Nanobody variants against a Clostridiaceae DnaA N-terminal domain-containing protein

The target was a DnaA N-terminal domain-containing protein from Clostridiaceae.

Target sequence: MDFYTESLLNIPEEISEVPFTKMEERIKEELKEDFMKLKERVGEKYFEKYFNSLIRINKHEKDLLIITSSESYRSIIMREFFNHIKEVFNVNNIIIAKQ

Starting nanobody, numbered sequentially along the chain: EVQLVESGGGLVQPGGSLRLSCAASGFTISHYSFGWFRQAPGQEREFVAAILGSSGDTDYSDSAEGRFTISRDNAKNTVYLQMNSLKPEDTGVYFCARIDHSGGNLAEAVWGQGTQVTVSS

Predicted starting complex, target first:
Amino acid sequence: MDFYTESLLNIPEEISEVPFTKMEERIKEELKEDFMKLKERVGEKYFEKYFNSLIRINKHEKDLLIITSSESYRSIIMREFFNHIKEVFNVNNIIIAKQ
Amino acid sequence: EVQLVESGGGLVQPGGSLRLSCAASGFTISHYSFGWFRQAPGQEREFVAAILGSSGDTDYSDSAEGRFTISRDNAKNTVYLQMNSLKPEDTGVYFCARIDHSGGNLAEAVWGQGTQVTVSS
């Protein structure tokens, strides 16, 4: 996130123009420990790209719902990170959609 | 053939209610997950609500929580979205989607064609 002025965005800094808040700053408290374990598991670079960019992540007993903004991210998460997520969050199913 | 068809949209005043239906054909809904998504003009489609097939648990966006209820009727093979306390910012086309799970299925979600909801005085 850049704090320099709005020349490319043409928008003042503080109004409703705050950029997307990354998931680790807004995730539910009961999921934060697992989310940070996922960061350790997949590494900071991949974590920032694929998981801090999530629209929503929420756990319902043994199901994990994930909403992402990109079909390519949905596909990569399903293909490359499925086992890491399943193990870290201790879930049986991962339900993932692109918004 | 697998299809989802939304209905129940329309014009409503602020504070009003609508119930959207998502009728499924070509498959039985009972163990699948479904979501409602909406798209306002000039905006990206956004998540509204989900119902999770394995548990039947529900999940809502912040804007929908407390006002909208997703449900299903397996006998009618239909998913619903009850929308209460509607606001102008709820205006948009509402899409129902079957959400695929990870673990062996890489097919895209099945989407309906959408139903228009307009909240205006």
């Amino acid at each position: 996130m850049d704090f320099y002025t709005e020349s490319l965005l043409n928008i003042p800094e503080e109004i409703s123009e705050v950029p997307f808040t990354k998931m680790e700053e807004r995730i539910k408290e009961e999921l934060k420990e697992d989310f940070m374990k996922l960061k350790e598991r997949v590494g900071e670079k991949y974590f920032e790209k694929y998981f801090n960019s999530l629209i929503r992540i929420n756990k319902h007993e043994k199901d994990l719902l994930i909403i992402t903004s990109s079909e390519s991210y949905r596909s990569i998460i399903m293909r490359e990170f499925f086992n890491h997520i399943k193990e870290v969050f201790n879930v049986n199913n991962i339900i993932i959609a692109k918004q | 053939e697998v299809q989802l068809v939304e209905s129940g949209g329309g014009l409503v005043q602020p504070g009003g209610s609508l119930r959207l239906s998502c009728a499924a054909s070509g498959f039985t809904i009972s163990h699948y997950s479904f979501g409602w998504f909406r798209q306002a003009p000039g905006q990206e489609r956004e998540f509204v609500a989900a119902i999770l097939g394995s548990s039947g648990d529900t999940d809502y966006s912040d804007s929908a929580e407390g006002r909208f209820t997703i449900s299903r009727d397996n006998a009618k093979n239909t998913v619903y979205l009850q929308m209460n306390s509607l606001k102008p910012e709820d205006t948009g086309v509402y899409f129902c989607a079957r959400i695929d799970h990870s673990g062996g299925n890489l097919a895209e979600a099945v989407w309906g064609q959408g139903t228009q909801v307009t909240v205006s005085s």

All structures and outcomes described here were computed from models of the binding interface, and none was measured.

The first variant carried S33E in CDR1 and was predicted to be strongly damaging. In the starting design, S33 rested against the target's I95, but with glutamate there the nanobody could not be placed reliably on the target. A long, charged side chain probably fitted poorly against that hydrophobic residue. The starting design remained the template, the best design so far and the basis for the next variant.

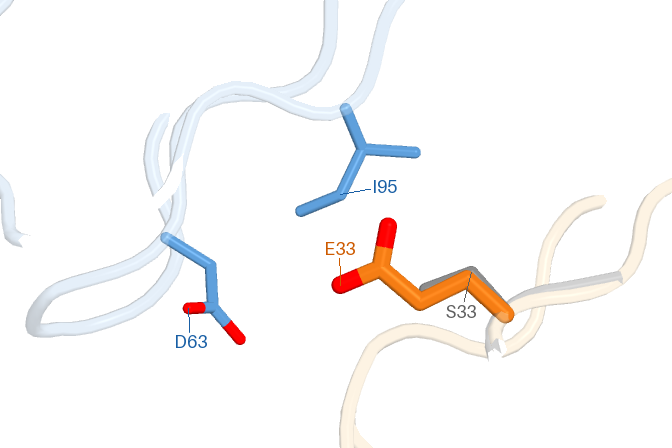
S33E laid onto the template's pose, with the old side chain in gray, the new one in orange and target residues D63 and I95 in blue. In every panel, a dashed line is a polar contact in that particular model; the description keeps to bonds found in a majority of the models.

I99V and S102D, made together in CDR3, were also predicted to be severely damaging and were dropped. In the template, I99 lay across the target strand at I95, I96 and A97, and S102 formed a backbone-to-backbone hydrogen bond with the target's I94. The variant gave no dependable binding mode. It may have disturbed both the packing and the backbone pairing along this strand, but the effects of the two mutations could not be separated.

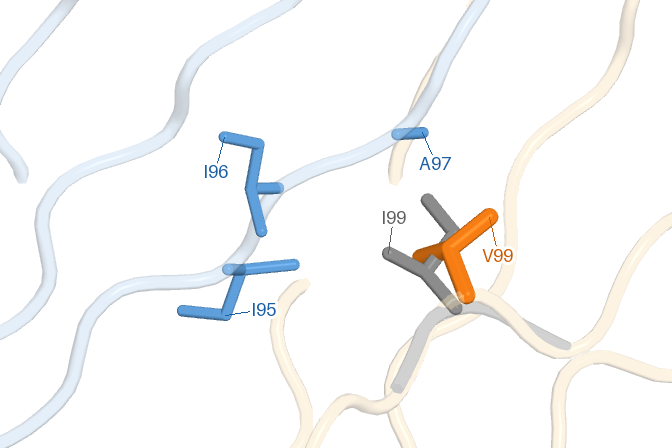
I99V laid onto the template's pose, beside target residues I95, I96 and A97.

A109E, in CDR3, was predicted to be advantageous. The alanine had made no consistent contact, whereas the glutamate reached the target's A97 and hydrogen-bonded to the backbone of its K98. It also came close to the target's E71, a like charge, but the added contacts apparently outweighed any repulsion. This variant became the template.

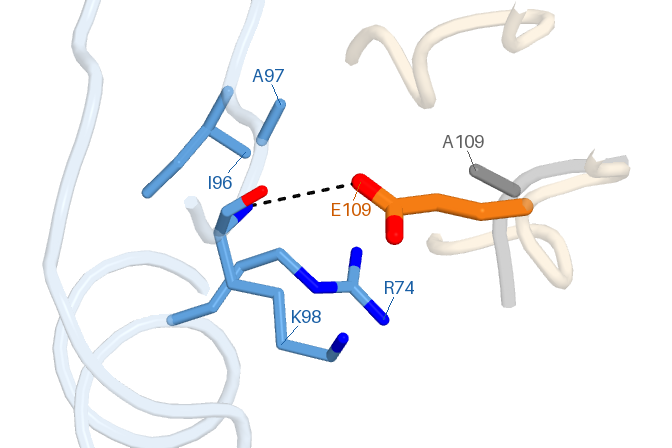
A109E with target residues R74, I96, A97 and K98.

In CDR2, A50L was predicted to be highly damaging, so alanine was retained. A50 had only grazed the target's L65, and the leucine variant yielded no trustworthy complex. Light contact with a hydrophobic residue need not mean there is a cavity to fill, and leucine was probably too bulky for the space.

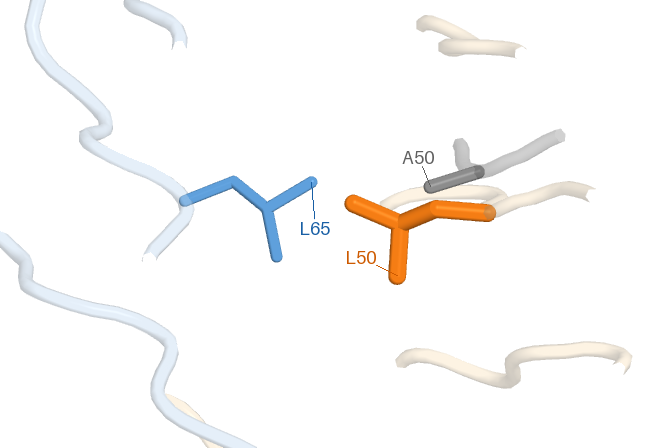
A50L with target residue L65.

The CDR3 mutation G103V was predicted to be strongly damaging and was set aside. The glycine had made slight contact with F82 on a target helix, and with valine the position of the nanobody became uncertain. Valine branches right next to the backbone, which may have been incompatible with the shape of the loop here.

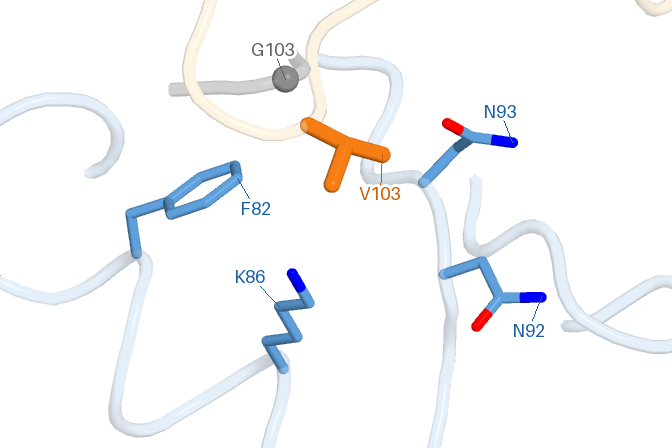
G103V with target residues F82, K86, N92 and N93.

For D59H, in CDR2, the predicted effect was severely damaging, and the template was unchanged. D59 had formed a salt bridge with the target's R56, hydrogen-bonded to its N58 and H60, and packed against its L65. No reliable arrangement emerged with histidine. A larger, mostly neutral ring was presumably a poor substitute for a compact carboxylate beside a positive charge and hydrogen-bond donors.

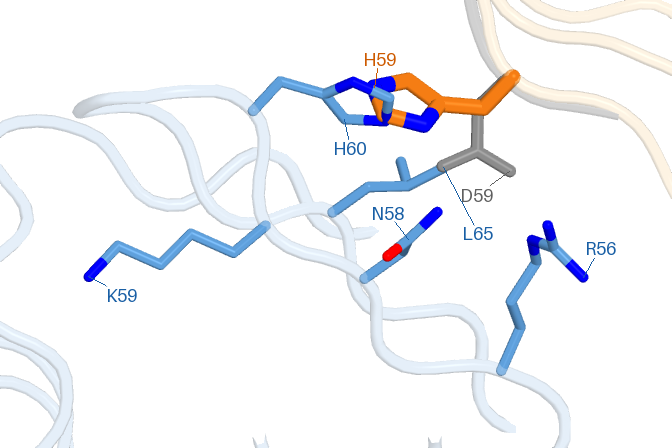
D59H laid onto the template's pose, among target residues R56, N58, K59, H60 and L65.

D100E lengthened an acidic side chain in CDR3 and was predicted to be advantageous. The aspartate had engaged the target through a main-chain hydrogen bond with I96. Glutamate kept that bond, packed against the same residue and formed a salt bridge with R74 on a target helix, probably because the extra methylene gave it the reach. Next to it, the binder's H101 gained contact with the target's N93. D100E joined A109E in the template.

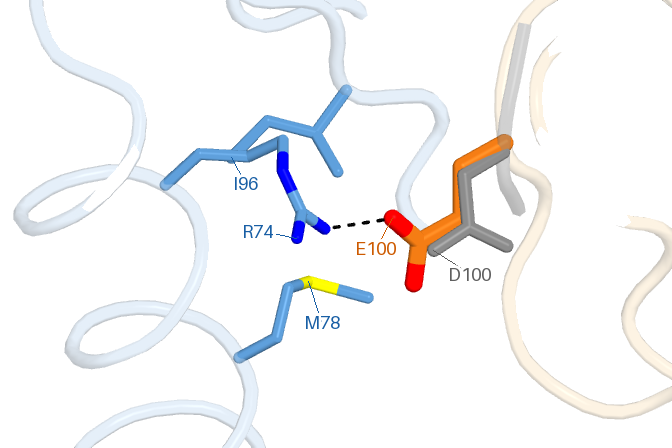
D100E with target residues R74, M78 and I96.

The CDR2 pair D57Q and T58A was predicted to be tolerated, with no clear net change. Q57 lay against the target's H60, as the aspartate had, and added a hydrogen bond to its E61. Binder position 58 only brushed that histidine with either side chain. Nearby, the binder's A50 packed against the target's L65, while S54 and the backbone of S55 in CDR2 gained hydrogen bonds to the target's N93 and D63, respectively. These extra contacts brought no evident benefit, and neither mutation was carried forward.

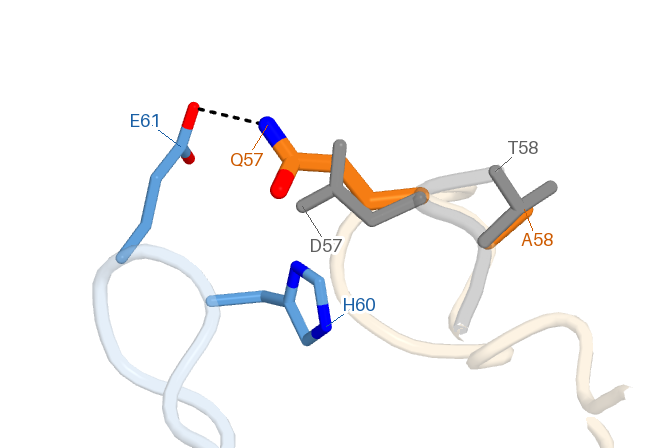
D57Q and T58A with target residues H60 and E61.

D59Q, in CDR2, was predicted to be strongly damaging and was not kept. The template's aspartate was still tied to the target's R56, N58 and H60, whereas the glutamine variant could not be positioned with any certainty. Glutamine can form hydrogen bonds, but it is longer and uncharged. Together with D59H, this suggested that polarity alone was insufficient and that the site depended on aspartate's charge, its short length or both.

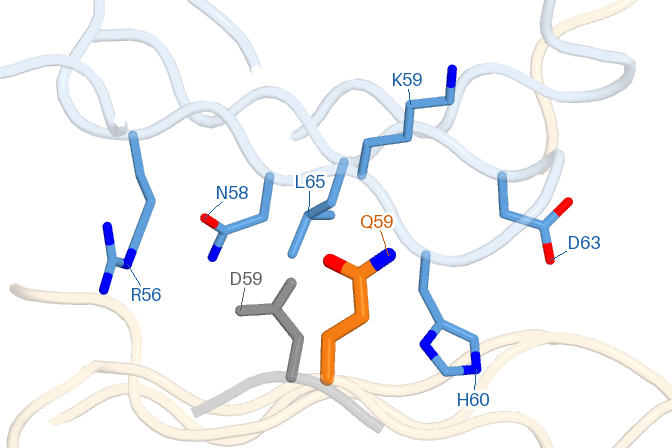
D59Q with target residues R56, N58, K59, H60, D63 and L65.

Made alone, the CDR3 mutation I99V was predicted to be damaging. Isoleucine had covered the target's I95, I96 and A97, but valine, a carbon smaller, reached only A97, so lost hydrophobic packing was the likely cost. The binder's D57 also came near the like-charged D63 of the target. New contacts from the binder's L106 and E109 to the target's M78 and R74, respectively, did not compensate, and I99 stayed. The damage was milder than with I99V and S102D together, hinting that S102D had contributed there, although the templates differed.

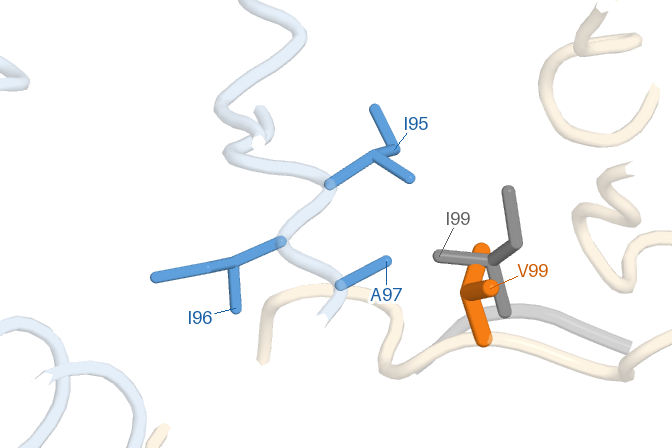
I99V with target residues I95, I96 and A97.

H101Y, further along CDR3, was likewise predicted to be damaging and was left out. Histidine had sat against the target's N93 and I95, while tyrosine only skimmed its I94 and I95. The salt bridge from the binder's E100 to the target's R74 disappeared, as did packing by the binder's I99 and R45 on the target's I96 and Q99, respectively. The binder's L106 and E109 picked up contacts around the target's R74, but on balance the larger ring seemed to push the loop out of its favored position.

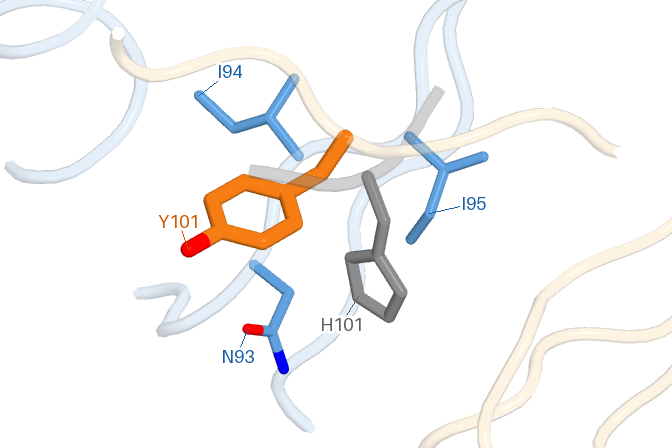
H101Y with target residues N93, I94 and I95.

In CDR2, D57T was predicted to be tolerated and essentially neutral. Threonine leaned on the target's H60 just as aspartate had, and the binder's framework residue F37 gained contact with the target's A97. A negative charge thus appeared unnecessary at binder position 57. With no clear gain, the template stayed as it was.

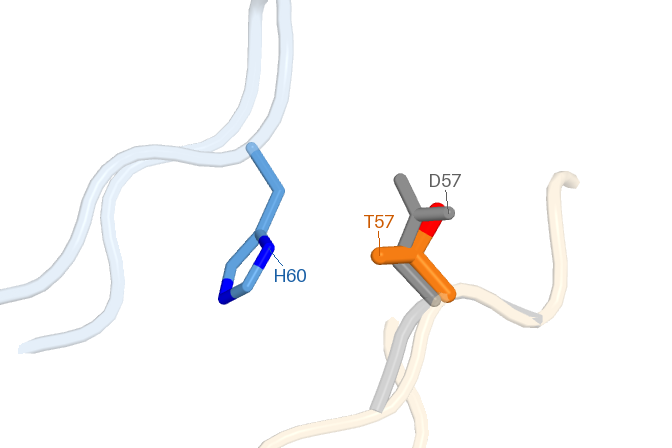
D57T with target residue H60.

A variant combining D57S in CDR2 with E100Q in CDR3 was predicted to be advantageous. S57 preserved the contact with the target's H60. Q100 replaced the salt bridge to the target's R74 with a hydrogen bond and kept both the packing and the backbone pairing with its I96. The target's N93 gained hydrogen bonds from the binder's H101 and G104 backbone. The binder's F37 also met the target's A97, while the binder's L52 lost contact with the target's I95. Each mutation removed a negative charge, but neither was tested alone, so the benefit belonged to the pair. Both entered the template.

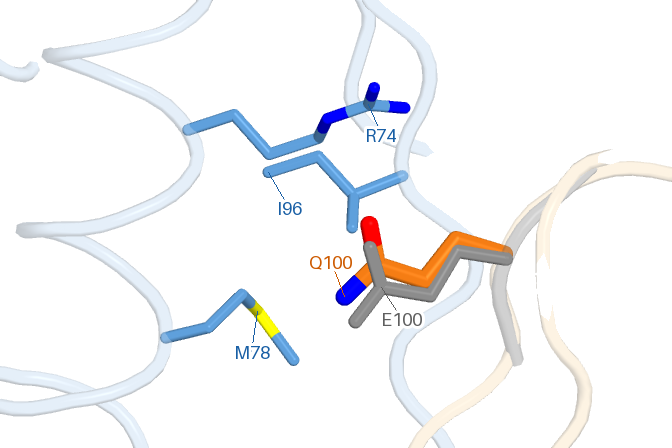
E100Q with target residues R74, M78 and I96.

G103Q, in CDR3, was predicted to be tolerated, performing about as well as the template, and was not adopted. Glycine had lightly touched the target's F82, N92 and N93, and glutamine kept only a slight contact with the last of these. The binder's H101 and G104 lost their hydrogen bonds to the target's N93. In exchange, the binder's S102 engaged the target's I94 more closely, and the binder's L52 regained the target's I95. Glycine was therefore not essential, and the damage from G103V more plausibly reflected valine's branching than the mere presence of a side chain.

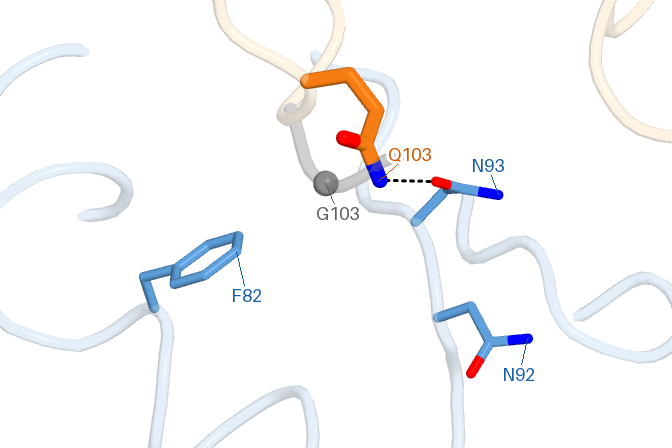
G103Q with target residues F82, N92 and N93.

The CDR2 mutation L52V was predicted to be tolerated, with little difference either way. Leucine had contacted the target's H60 and L65, whereas valine contacted its H60 and D63. The binder's S57 added a hydrogen bond to the same histidine, which may have offset the lost hydrophobic contact. The template kept leucine.

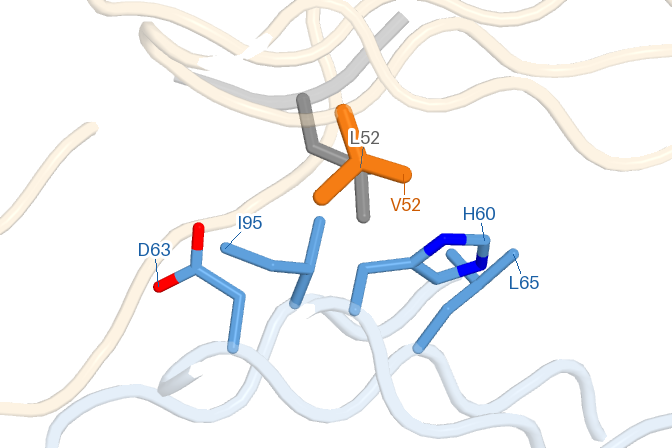
L52V with target residues H60, D63, L65 and I95.

H101S, in CDR3, was predicted to be advantageous. Serine stayed against the target's I95 but gave up the packing and hydrogen bond that histidine had made with its N93. That asparagine instead gained a hydrogen bond with the backbone of the binder's N105. Since the larger tyrosine had been damaging here, a small side chain may have let the loop settle more comfortably along the target strand. The mutation was carried forward.

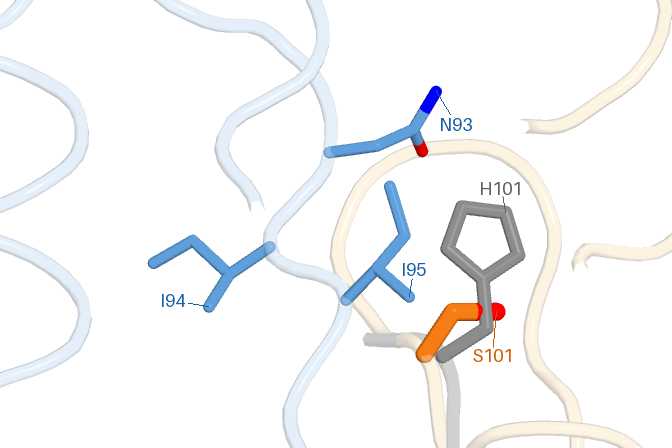
H101S with target residues N93, I94 and I95.

This last template was the best design overall. It differed from the start by D57S, D100Q (by way of glutamate), H101S and A109E. The combination was predicted to be strongly advantageous over the starting nanobody, and its interface was modelled with confidence.

Final sequence: EVQLVESGGGLVQPGGSLRLSCAASGFTISHYSFGWFRQAPGQEREFVAAILGSSGSTDYSDSAEGRFTISRDNAKNTVYLQMNSLKPEDTGVYFCARIQSSGGNLAEEVWGQGTQVTVSS

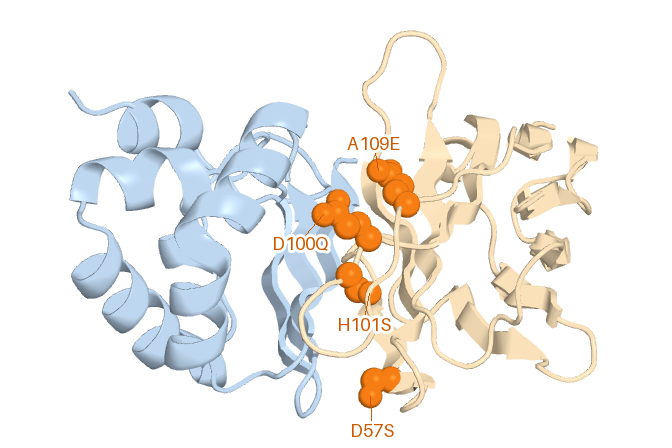
The whole final complex, with the target in pale blue, the binder in pale orange and the side chains that differ from the start as orange spheres.

Overall, the predictions favored a binder that laid CDR3 along the target's N92 to A97 stretch, with backbone hydrogen bonds from binder positions 100, 102, 104 and 105. Within CDR3, they preferred isoleucine at 99 to cover the hydrophobic strand and a small serine at 101, with serine retained at 102. Long polar side chains suited binder positions 100 and 109: in the final model, Q100 hydrogen-bonded to the target's R74 and E109 formed a salt bridge with it. The other main anchor was the binder's D59, whose short, acidic side chain matched the target's R56, N58 and H60. In the binder's framework, which was never varied, F47 covered the target's R56, L65 and I67, and the binder's F37 and R45 met the target's Q99.

The models allowed some freedom at binder positions 52, 57 and 58, and accepted glycine or glutamine at 103, though extra contacts in those variants did not by themselves improve the design. In the binder, the predictions favored keeping 33 and 50 small and avoiding histidine or glutamine at 59, valine at 99 or 103, tyrosine at 101 and, less certainly, aspartate at 102.